The target is a beta-galactosidase C-terminal domain-containing protein from Bacilli.

Target sequence: MIQIRQQEQAFSPYAEQEIVDFGEKVFALKRVNKQTNDTVYFAVNVDINAVTVNLDIHGTNLLTNKKVENTVTLAPYEFIWAKI

Starting antibody Fv, with heavy (HC) and light (LC) chains each numbered sequentially: VH: QVQLQQSGAELARPGASVKLSCKASGYFFRFFFLSWVKQRTGQGLEWIGENFFAIELAYHNEKFRGKATLTADKSSSTAYVQLSSLTSEDSAVYFCARRYYRRGLDYWGQGTLVTVSA VL: DVLMTQTPLSLPVSLGDQASISCRSSQSLVSSNTYNYREWYLQKPGQSPKLLIYKGSNLFSGVPDRFSGSGSGTDFTLKISRVEAEDLGVYYCFQNKFGRSTFGGGTKLEIK

Here is the predicted structure of the unmutated complex.
Amino acid sequence: MIQIRQQEQAFSPYAEQEIVDFGEKVFALKRVNKQTNDTVYFAVNVDINAVTVNLDIHGTNLLTNKKVENTVTLAPYEFIWAKI
Amino acid sequence: QVQLQQSGAELARPGASVKLSCKASGYFFRFFFLSWVKQRTGQGLEWIGENFFAIELAYHNEKFRGKATLTADKSSSTAYVQLSSLTSEDSAVYFCARRYYRRGLDYWGQGTLVTVSA
Amino acid sequence: DVLMTQTPLSLPVSLGDQASISCRSSQSLVSSNTYNYREWYLQKPGQSPKLLIYKGSNLFSGVPDRFSGSGSGTDFTLKISRVEAEDLGVYYCFQNKFGRSTFGGGTKLEIK
């Protein structure tokens, strides 16, 4: 997790970051490196119940290397990093 | 049962540094923002900054850049603010507070008094 | 920096009065799809601040419904329909523009 963040250019000091609105139960950020156009999403379920979010993106979960397409269900305090 | 327990009062000389602690309990520490707020005697509140520790995200008030350093020990659920190069203007009560995403600073520590005198 | 101007600085009242406190930000808090909410806090003497209102108008748990928040753009207002003794203290507006949160200067609600 920390190693993934250190390697991704979207976490560089030049990356823009923006809160993404997936409702009150999911804290989400989008970071874009404007020099490379790399984009990474972070999302975490901050609720005690599972939440399904519609990401409306297609990408790769950086923790599992599986595809992320449209929706993801997050268990309580589960999070994802997704590269598009 | 959410609690934020802050360290005791500090008496320091100008030019020194102090490190204040805020121990969190009753919630999953790294999945909530932890904010620091300064209040000089008889004055208003100043936001210093906050962290979201799951991704090591930090936001700082530029007025405190170089003055206040925000860190944490995730294994003990303890946040820290280190105040450097102390002056009399740093004499204040320092609060920690938890931000629940989209619901504000809902739980506050009791505050730590820092007194800087020659 | 976003400056937050609170008025008045002091608001003397009698118990049972209606009270109104204003806050103005130096920049619009509009953002395309990011969260940018206004909050109100009360600090009673010798205590830590307490959250009253979040998201501009939502009452925090345990806050009486005599409190209300409203506003848009750069201006927002806290109203107390009928002031009670427990309402006395200093009120702060607060805005969270990620990377730059700011408190207003405070308004002391006190007995005439």
């Amino acid at each position: 997790m920390i190693q993934i963040r250190q390697q991704e250019q979207a976490f560089s000091p030049y990356a823009e970051q923006e809160i993404v609105d997936f409702g009150e139960k999911v804290f989400a950020l989008k970071r874009v490196n404007k020099q490379t156009n790399d984009t990474v999403y972070f999302a975490v379920n901050v609720d005690i119940n599972a939440v399904t979010v519609n990401l409306d993106i297609h990408g790769t979960n950086l923790l599992t290397n599986k595809k992320v397409e449209n929706t993801v269900t997050l268990a309580p305090y589960e999070f994802i990093w997704a590269k598009i | 049962q959410v609690q934020l327990q802050q360290s005791g009062a500090e008496l320091a000389r100008p030019g020194a540094s102090v490190k204040l602690s805020c121990k969190a309990s009753g919630y999953f520490f790294r999945f909530f923002f932890l904010s620091w707020v300064k209040q000089r005697t008889g004055q208003g509140l100043e936001w210093i900054g906050e962290n979201f520790f799951a991704i090591e995200l930090a936001y700082h008030n530029e007025k405190f850049r170089g003055k206040a350093t925000l860190t944490a020990d995730k294994s003990s659920s303890t946040a820290y603010v280190q105040l450097s190069s102390l002056t009399s203007e740093d004499s204040a009560v320092y609060f920690c507070a938890r931000r629940y995403y989209r619901r504000g600073l809902d739980y506050w520590g009791q505050g730590t008094l820092v007194t800087v005198s020659a | 920096d976003v400056l937050m101007t609170q008025t008045p600085l002091s608001l003397p009242v009698s118990l049972g009065d209606q009270a109104s406190i204003s806050c103005r930000s130096s920049q619009s808090l509009v953002s395309s799809n990011t969260y940018n909410y206004r909050e109100w806090y009360l600090q009673k003497p010798g205590q830590s601040p307490k959250l009253l209102i979040y998201k501009g108008s939502n009452l925090f748990s345990g806050v009486p419904d005599r409190f209300s928040g409203s506003g848009s753009g750069t201006d927002f207002t806290l109203k107390i329909s009928r002031v009670e003794a427990e309402d006395l203290g200093v009120y702060y507006c607060f805005q969270n523009k990620f990377g730059r949160s700011t408190f207003g200067g405070g308004t002391k609600l006190e007995i005439k």

Every structure and effect on binding here is a model's prediction, plausible but unmeasured.

## Variant 1

HC Arg102 in CDR-H3 forms a salt bridge with target Asp21 and rests against Glu24. In CDR-H1, HC Phe32 grazes target Tyr77 and HC Arg30 has no lasting contact. Could lysine in place of Arg102, histidine in place of Phe32 and glutamate in place of Arg30 boost binding?

Yes, predicted binding improves, and this becomes the working design. Lys102 keeps both contacts and adds a hydrogen bond to the target's Gly23 backbone, His32 hydrogen-bonds to Tyr77, and Glu30 stays clear. The new polar bonds may explain the gain, though no change is tested alone.

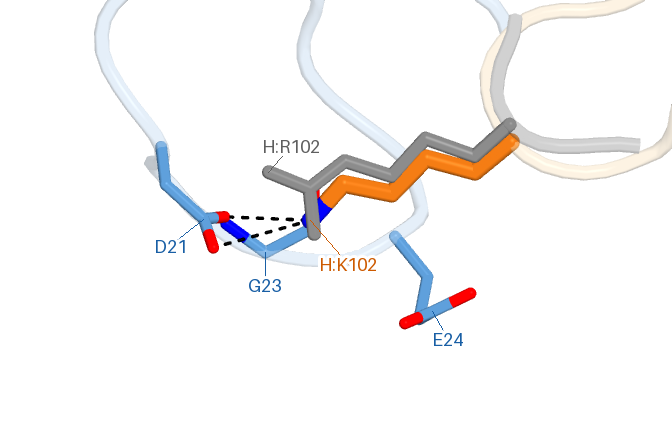
Lysine (orange) in place of HC Arg102 (gray), with target Asp21, Gly23 and Glu24 (blue). In every panel, a dashed line is a polar contact in that particular model; the text goes by what most predictions agree on, which may be fewer bonds.

## Variant 2

HC Phe28 lies against target Tyr77, HC Ile55 against Leu29, Phe42 and Trp81, and LC Phe98 against Ile19. HC Arg99 has no steady partner. Do glycine in place of Phe28, leucine in place of both Ile55 and Phe98, and tryptophan in place of Arg99 weaken or strengthen the grip?

They strengthen the predicted grip, and all four are carried forward. Gly28 hydrogen-bonds to Tyr77 through its backbone, Leu55 keeps Phe42 and Trp81, Leu98 keeps Ile19, and Trp99 brushes target Phe27. The binder shifts, and HC Lys102 gains a salt bridge to target Glu24. Shedding the ring at HC 28 may allow a closer fit.

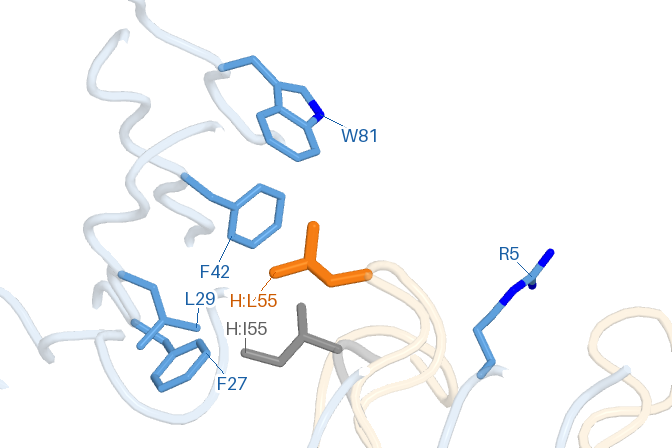
Leucine in place of HC Ile55, with target Arg5, Phe27, Leu29, Phe42 and Trp81.

## Variant 3

HC Leu55 contacts target Phe42 and Trp81, HC Tyr101 covers Ile19, Val26 and Phe27, and LC Lys55 pairs with Glu24. Would glycine in place of Leu55, glutamine in place of Tyr101 and arginine in place of Lys55 mature affinity?

No, predicted affinity erodes sharply, and the working design stands. All three new residues only skim the target, and the pose moves. Removing two large side chains from hydrophobic patches, along with a salt bridge, probably costs too much.

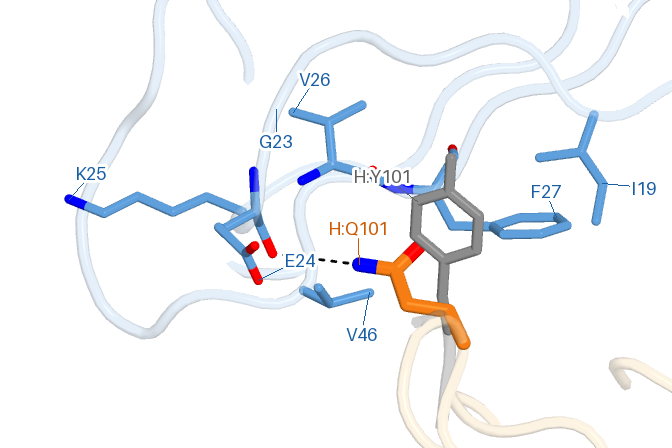
Glutamine in place of HC Tyr101, with target Ile19, Glu24, Val26, Phe27 and Val46.

## Variant 4

HC Tyr100 in CDR-H3 leans on target Val46. Could glutamate in place of Tyr100 improve binding?

No, predicted binding falls greatly, and the change is dropped. Glu100 hardly reaches Val46, the binder moves, and HC His32 loses its hydrogen bond to target Tyr77. This lone change shows that the position matters: a carboxylate presumably covers valine poorly and may be repelled by neighboring target Asp47.

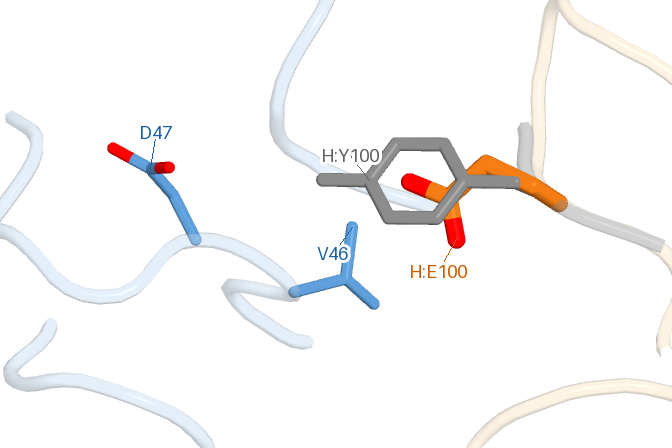
Glutamate in place of HC Tyr100, with target Val46 and Asp47.

## Variant 5

HC His32 contacts target Val46 and Tyr77, HC Lys102 bridges Asp21 and Glu24, HC Leu57 grazes Gln9, Gln17 and Leu29, and LC Tyr35 sits on Ile19. What happens to the grip with tryptophan in place of both His32 and Tyr35, glutamine in place of Lys102 and methionine in place of Leu57?

The predicted grip weakens greatly, so none is kept. The model cannot place this binder reliably, leaving its contacts unknown. Losing the positive charge beside two acidic residues is one plausible cause.

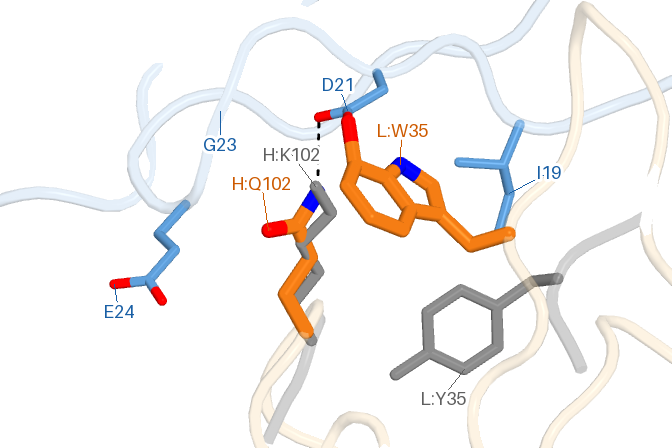
Glutamine in place of HC Lys102 and tryptophan in place of LC Tyr35, with target Ile19, Asp21, Gly23 and Glu24.

## Variant 6

HC Tyr59 in CDR-H2 lightly touches target Tyr14 and Gln17, while HC Lys102 pairs with Asp21 and Glu24. Would tryptophan in place of Tyr59 and asparagine in place of Lys102 be affinity-maturing changes?

No, computed affinity falls steeply, and both are discarded. Trp59 settles against Gln17, but Asn102 merely rests on Glu24, without either salt bridge. The pose shifts, loosening CDR-H1. As with glutamine, a neutral amide seems a poor substitute for lysine here.

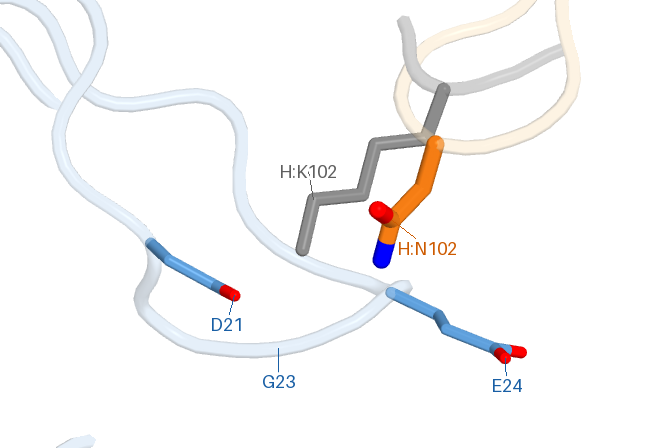
Asparagine in place of HC Lys102, with target Asp21, Gly23 and Glu24.

## Variant 7

The backbone of HC Gly28 bonds to target Tyr77, and HC Leu57 skims Gln9, Gln17 and Leu29. Could phenylalanine in place of Gly28 and serine in place of Leu57 boost binding?

No, binding is expected to drop substantially, and the working design stays. The restored Phe28 lies against Tyr77 without the hydrogen bond, Ser57 grazes target Arg5 and Arg31, and HC Tyr100 loses its packing on Val46. The backbone bond may be worth more than ring contact, although serine could share the blame.

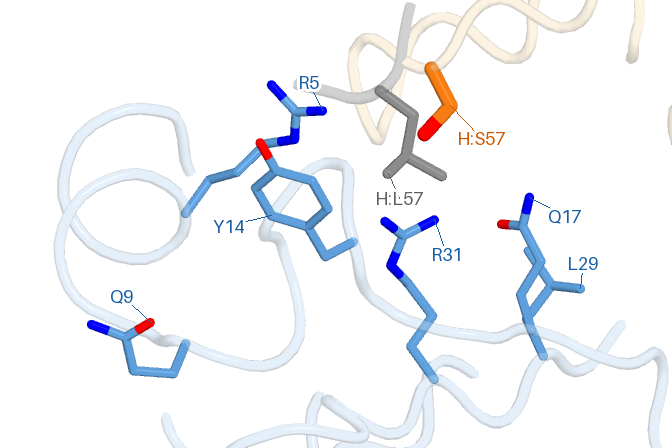
Serine in place of HC Leu57, with target Arg5, Gln9, Tyr14, Gln17, Leu29 and Arg31.

## Variant 8

HC Phe33 rests on target Phe27, HC Tyr27 brushes Tyr77, HC Ala58 brushes Gln9, and HC Asn51 has no regular contact. Is the grip weaker or stronger with tyrosine in place of both Phe33 and Asn51, asparagine in place of Tyr27 and valine in place of Ala58?

It is far weaker in the model, and the set is abandoned. Tyr33 still meets target Phe27, while the other three make no lasting contact. The binder repositions and CDR-H1 loses contacts with target Tyr77 and Val46, perhaps because the loops change shape.

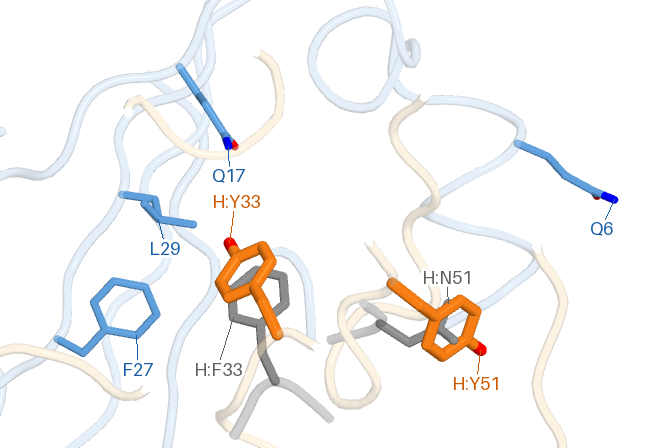
Tyrosine in place of HC Phe33 and HC Asn51, with target Gln6, Gln17, Phe27 and Leu29.

## Variant 9

HC Gly28 bonds to target Tyr77, HC Phe33 meets Phe27, and HC Leu57 grazes Gln9, Gln17 and Leu29. Would serine in place of Gly28, leucine in place of Phe33 and tyrosine in place of Leu57 mature affinity?

No, modelled affinity erodes badly, and nothing carries forward. Leu33 keeps Phe27, and Tyr57 just reaches target Arg5 and Gln17. Ser28 touches Tyr77, but in the shifted pose neither it nor HC His32 hydrogen-bonds there. Even a small side chain at HC 28 may disturb this arrangement.

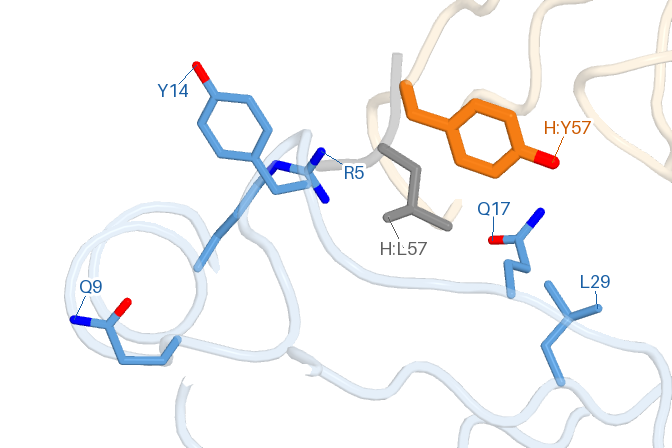
Tyrosine in place of HC Leu57, with target Arg5, Gln9, Tyr14, Gln17 and Leu29.

## Variant 10

HC Tyr101 spans target Ile19, Val26 and Phe27, whereas HC Tyr59 only brushes Tyr14 and Gln17. Could alanine in place of Tyr101 and phenylalanine in place of Tyr59 improve binding?

No, predicted binding suffers heavily, and both are set aside. No dependable pose emerges. Alanine is the likelier cause, since a methyl group cannot cover the hydrophobic patch that the ring does.

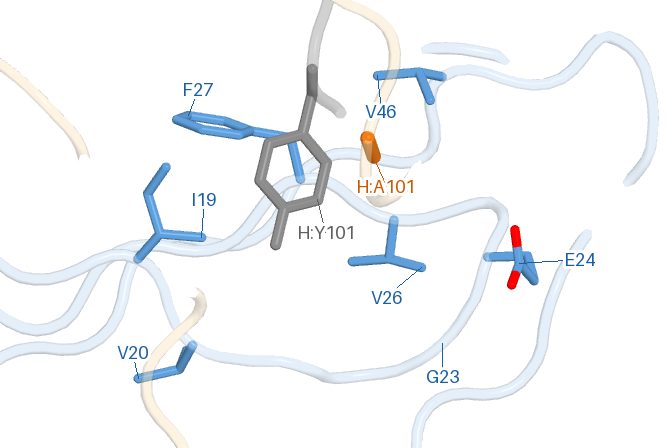
Alanine in place of HC Tyr101, with target Ile19, Glu24, Val26, Phe27 and Val46.

## Variant 11

LC Tyr35 in CDR-L1 shares target Ile19 with HC Tyr101, and HC Tyr59 lies loosely by Tyr14 and Gln17. Do tryptophan in place of Tyr35, lysine in place of Tyr101 and leucine in place of Tyr59 loosen or tighten the grip?

They loosen the predicted grip severely and are not kept. The binder's placement is again uncertain. Glutamine, alanine and lysine at HC 101 all accompany large losses, suggesting a need for the ring, though each comes with other changes.

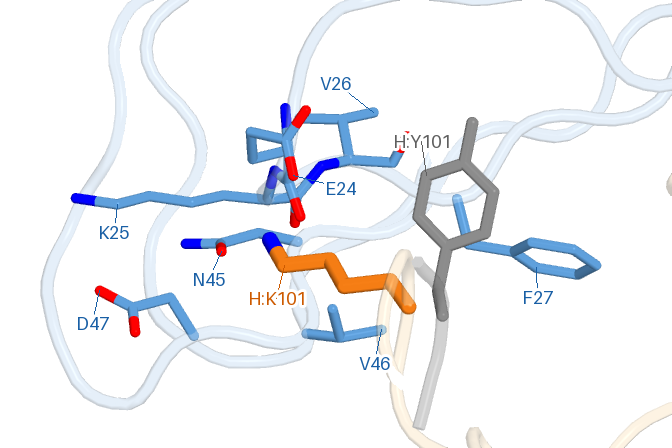
Lysine in place of HC Tyr101, laid onto the working design's pose, with target Glu24, Val26, Phe27, Val46 and Asp47.

## Variant 12

HC Phe31 nestles among target Phe42, Val44, Tyr77 and Phe79. HC Tyr27 grazes Tyr77, and LC Ser32 has no steady partner. Would valine in place of Phe31, arginine in place of Tyr27 and leucine in place of Ser32 mature affinity?

No, expected affinity drops sharply, leaving the working design unchanged. The model finds no convincing docking arrangement. Valine is probably too short to fill this largely aromatic site.

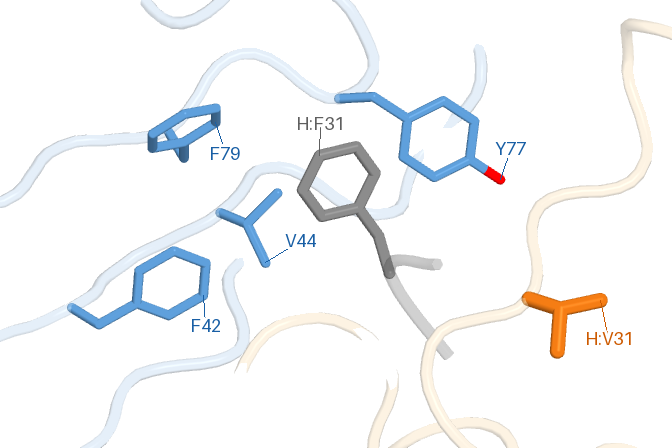
Valine in place of HC Phe31, laid onto the working design's pose, with target Phe42, Val44, Tyr77 and Phe79.

## Variant 13

Neither HC Ala54 in CDR-H2 nor LC Asn96 in CDR-L3 touches the target consistently. Could lysine in place of Ala54 and tyrosine in place of Asn96 boost binding?

Yes, modelled binding improves, and both join the working design. Lys54 lies against target Phe42 and Phe79, while Tyr96 just reaches Ile19. Lysine's long hydrocarbon stem suits aromatic faces, so added coverage may explain the gain.

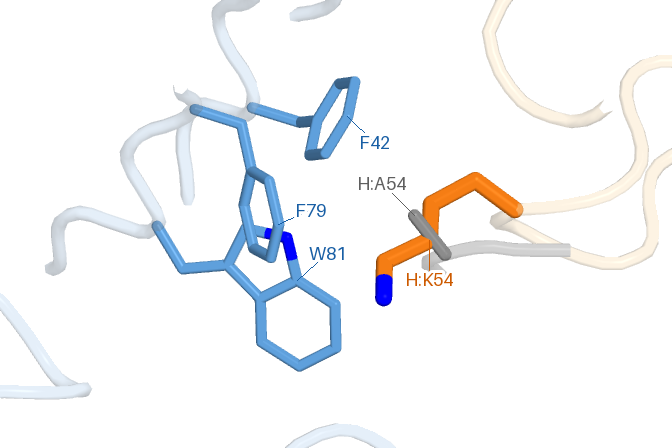
Lysine in place of HC Ala54, with target Phe42, Phe79 and Trp81.

## Variant 14

LC Lys97 in CDR-L3 makes no lasting contact with the target. Does valine in place of Lys97 weaken or strengthen the grip?

It strengthens the predicted grip and is carried forward. Val97 has no steady partner either, so the contacts do not explain the improvement.

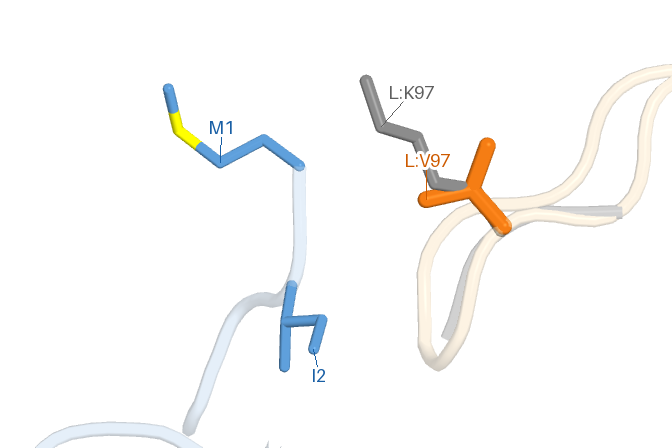
Valine in place of LC Lys97, with the old binder laid onto the new pose beside target Met1 and Ile2.

## Variant 15

HC Phe52 presses on target Phe27 and Phe42, HC Tyr27 skims Tyr77, and LC Tyr35 and LC Tyr96 both brush Ile19. Would tyrosine in place of Phe52, valine in place of Tyr27, phenylalanine in place of Tyr35 and leucine in place of Tyr96 mature affinity?

No, computed affinity declines steeply, and all four are dropped. Tyr52 keeps both partners, Val27 meets Tyr77, Phe35 meets target Asp21, and Leu96 loses touch. HC Gly28 loses its bond to Tyr77 and HC His32 its packing there, which may contribute, but no single cause stands out.

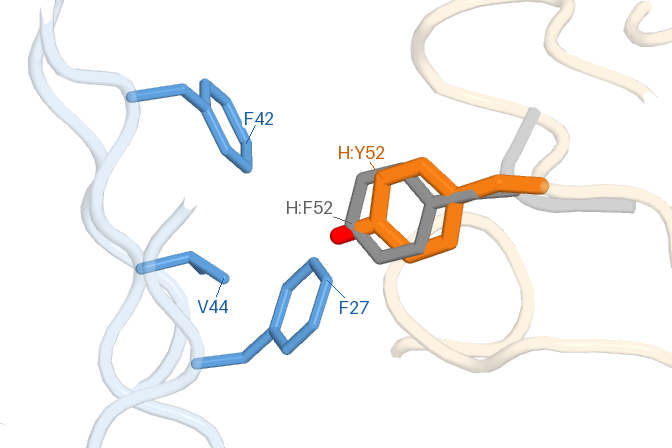
Tyrosine in place of HC Phe52, with target Phe27, Phe42 and Val44.

## Variant 16

HC Gly28 bonds to target Tyr77, HC Lys54 covers Phe42 and Phe79, and LC Leu98 contacts Gln17 and Ile19. Could proline in place of Gly28, alanine in place of Lys54 and isoleucine in place of Leu98 improve binding?

No, they are predicted to reduce binding and are not kept. The pose shifts, Pro28 touches Tyr77 without the hydrogen bond, Ala54 only grazes target Met1 and Phe42, and Ile98 keeps Ile19 alone. Each gives up an interaction, so the cost may be shared.

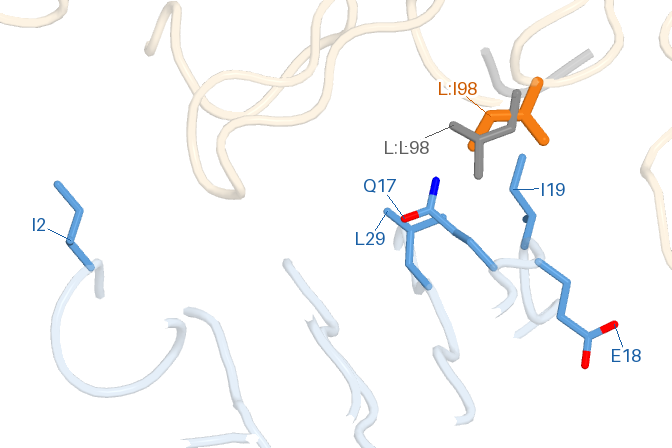
Isoleucine in place of LC Leu98, with target Ile2, Gln17, Glu18, Ile19 and Leu29.

## What the predictions favor

The best design is variant 14, which includes the changes from variants 1, 2 and 13. It is predicted to bind far better than the start, with a confidently modelled interface.

Final sequence: VH: QVQLQQSGAELARPGASVKLSCKASGYGFEFHFLSWVKQRTGQGLEWIGENFFKLELAYHNEKFRGKATLTADKSSSTAYVQLSSLTSEDSAVYFCARWYYKRGLDYWGQGTLVTVSA VL: DVLMTQTPLSLPVSLGDQASISCRSSQSLVSSNTYNYREWYLQKPGQSPKLLIYKGSNLFSGVPDRFSGSGSGTDFTLKISRVEAEDLGVYYCFQYVLGRSTFGGGTKLEIK

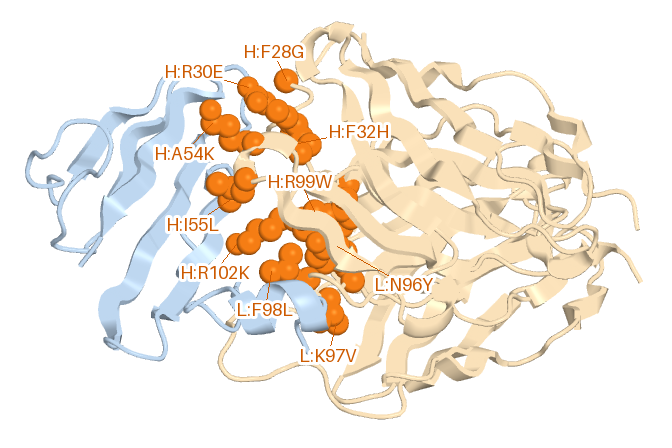
The final complex, with the target pale blue, the binder pale orange and side chains that differ from the start as orange spheres.

The predictions favor aromatic rings over the target's hydrophobic surface: HC Phe31 among Phe42, Val44, Tyr77 and Phe79, HC Phe33 and HC Phe52 on Phe27, HC Tyr100 on Val46, and HC Tyr101 across Ile19, Val26 and Phe27. Long or branched side chains extend that cover, with HC Lys54 and HC Leu55 on target Phe42 and LC Leu98 on Ile19.

The target's acidic loop appears to want positive charge, supplied by HC Lys102 at Asp21 and Glu24 and by LC Lys55 at Glu24. Target Tyr77 favors hydrogen bonds from HC His32 and the backbone of HC Gly28. Valine is preferred to lysine at LC 97, for reasons unclear.

The predictions argue against glutamate at HC 100. Less directly, since these changes come in groups, they also discourage losing the rings at HC 31 and 101, neutralizing HC 102 or replacing the glycine at HC 28.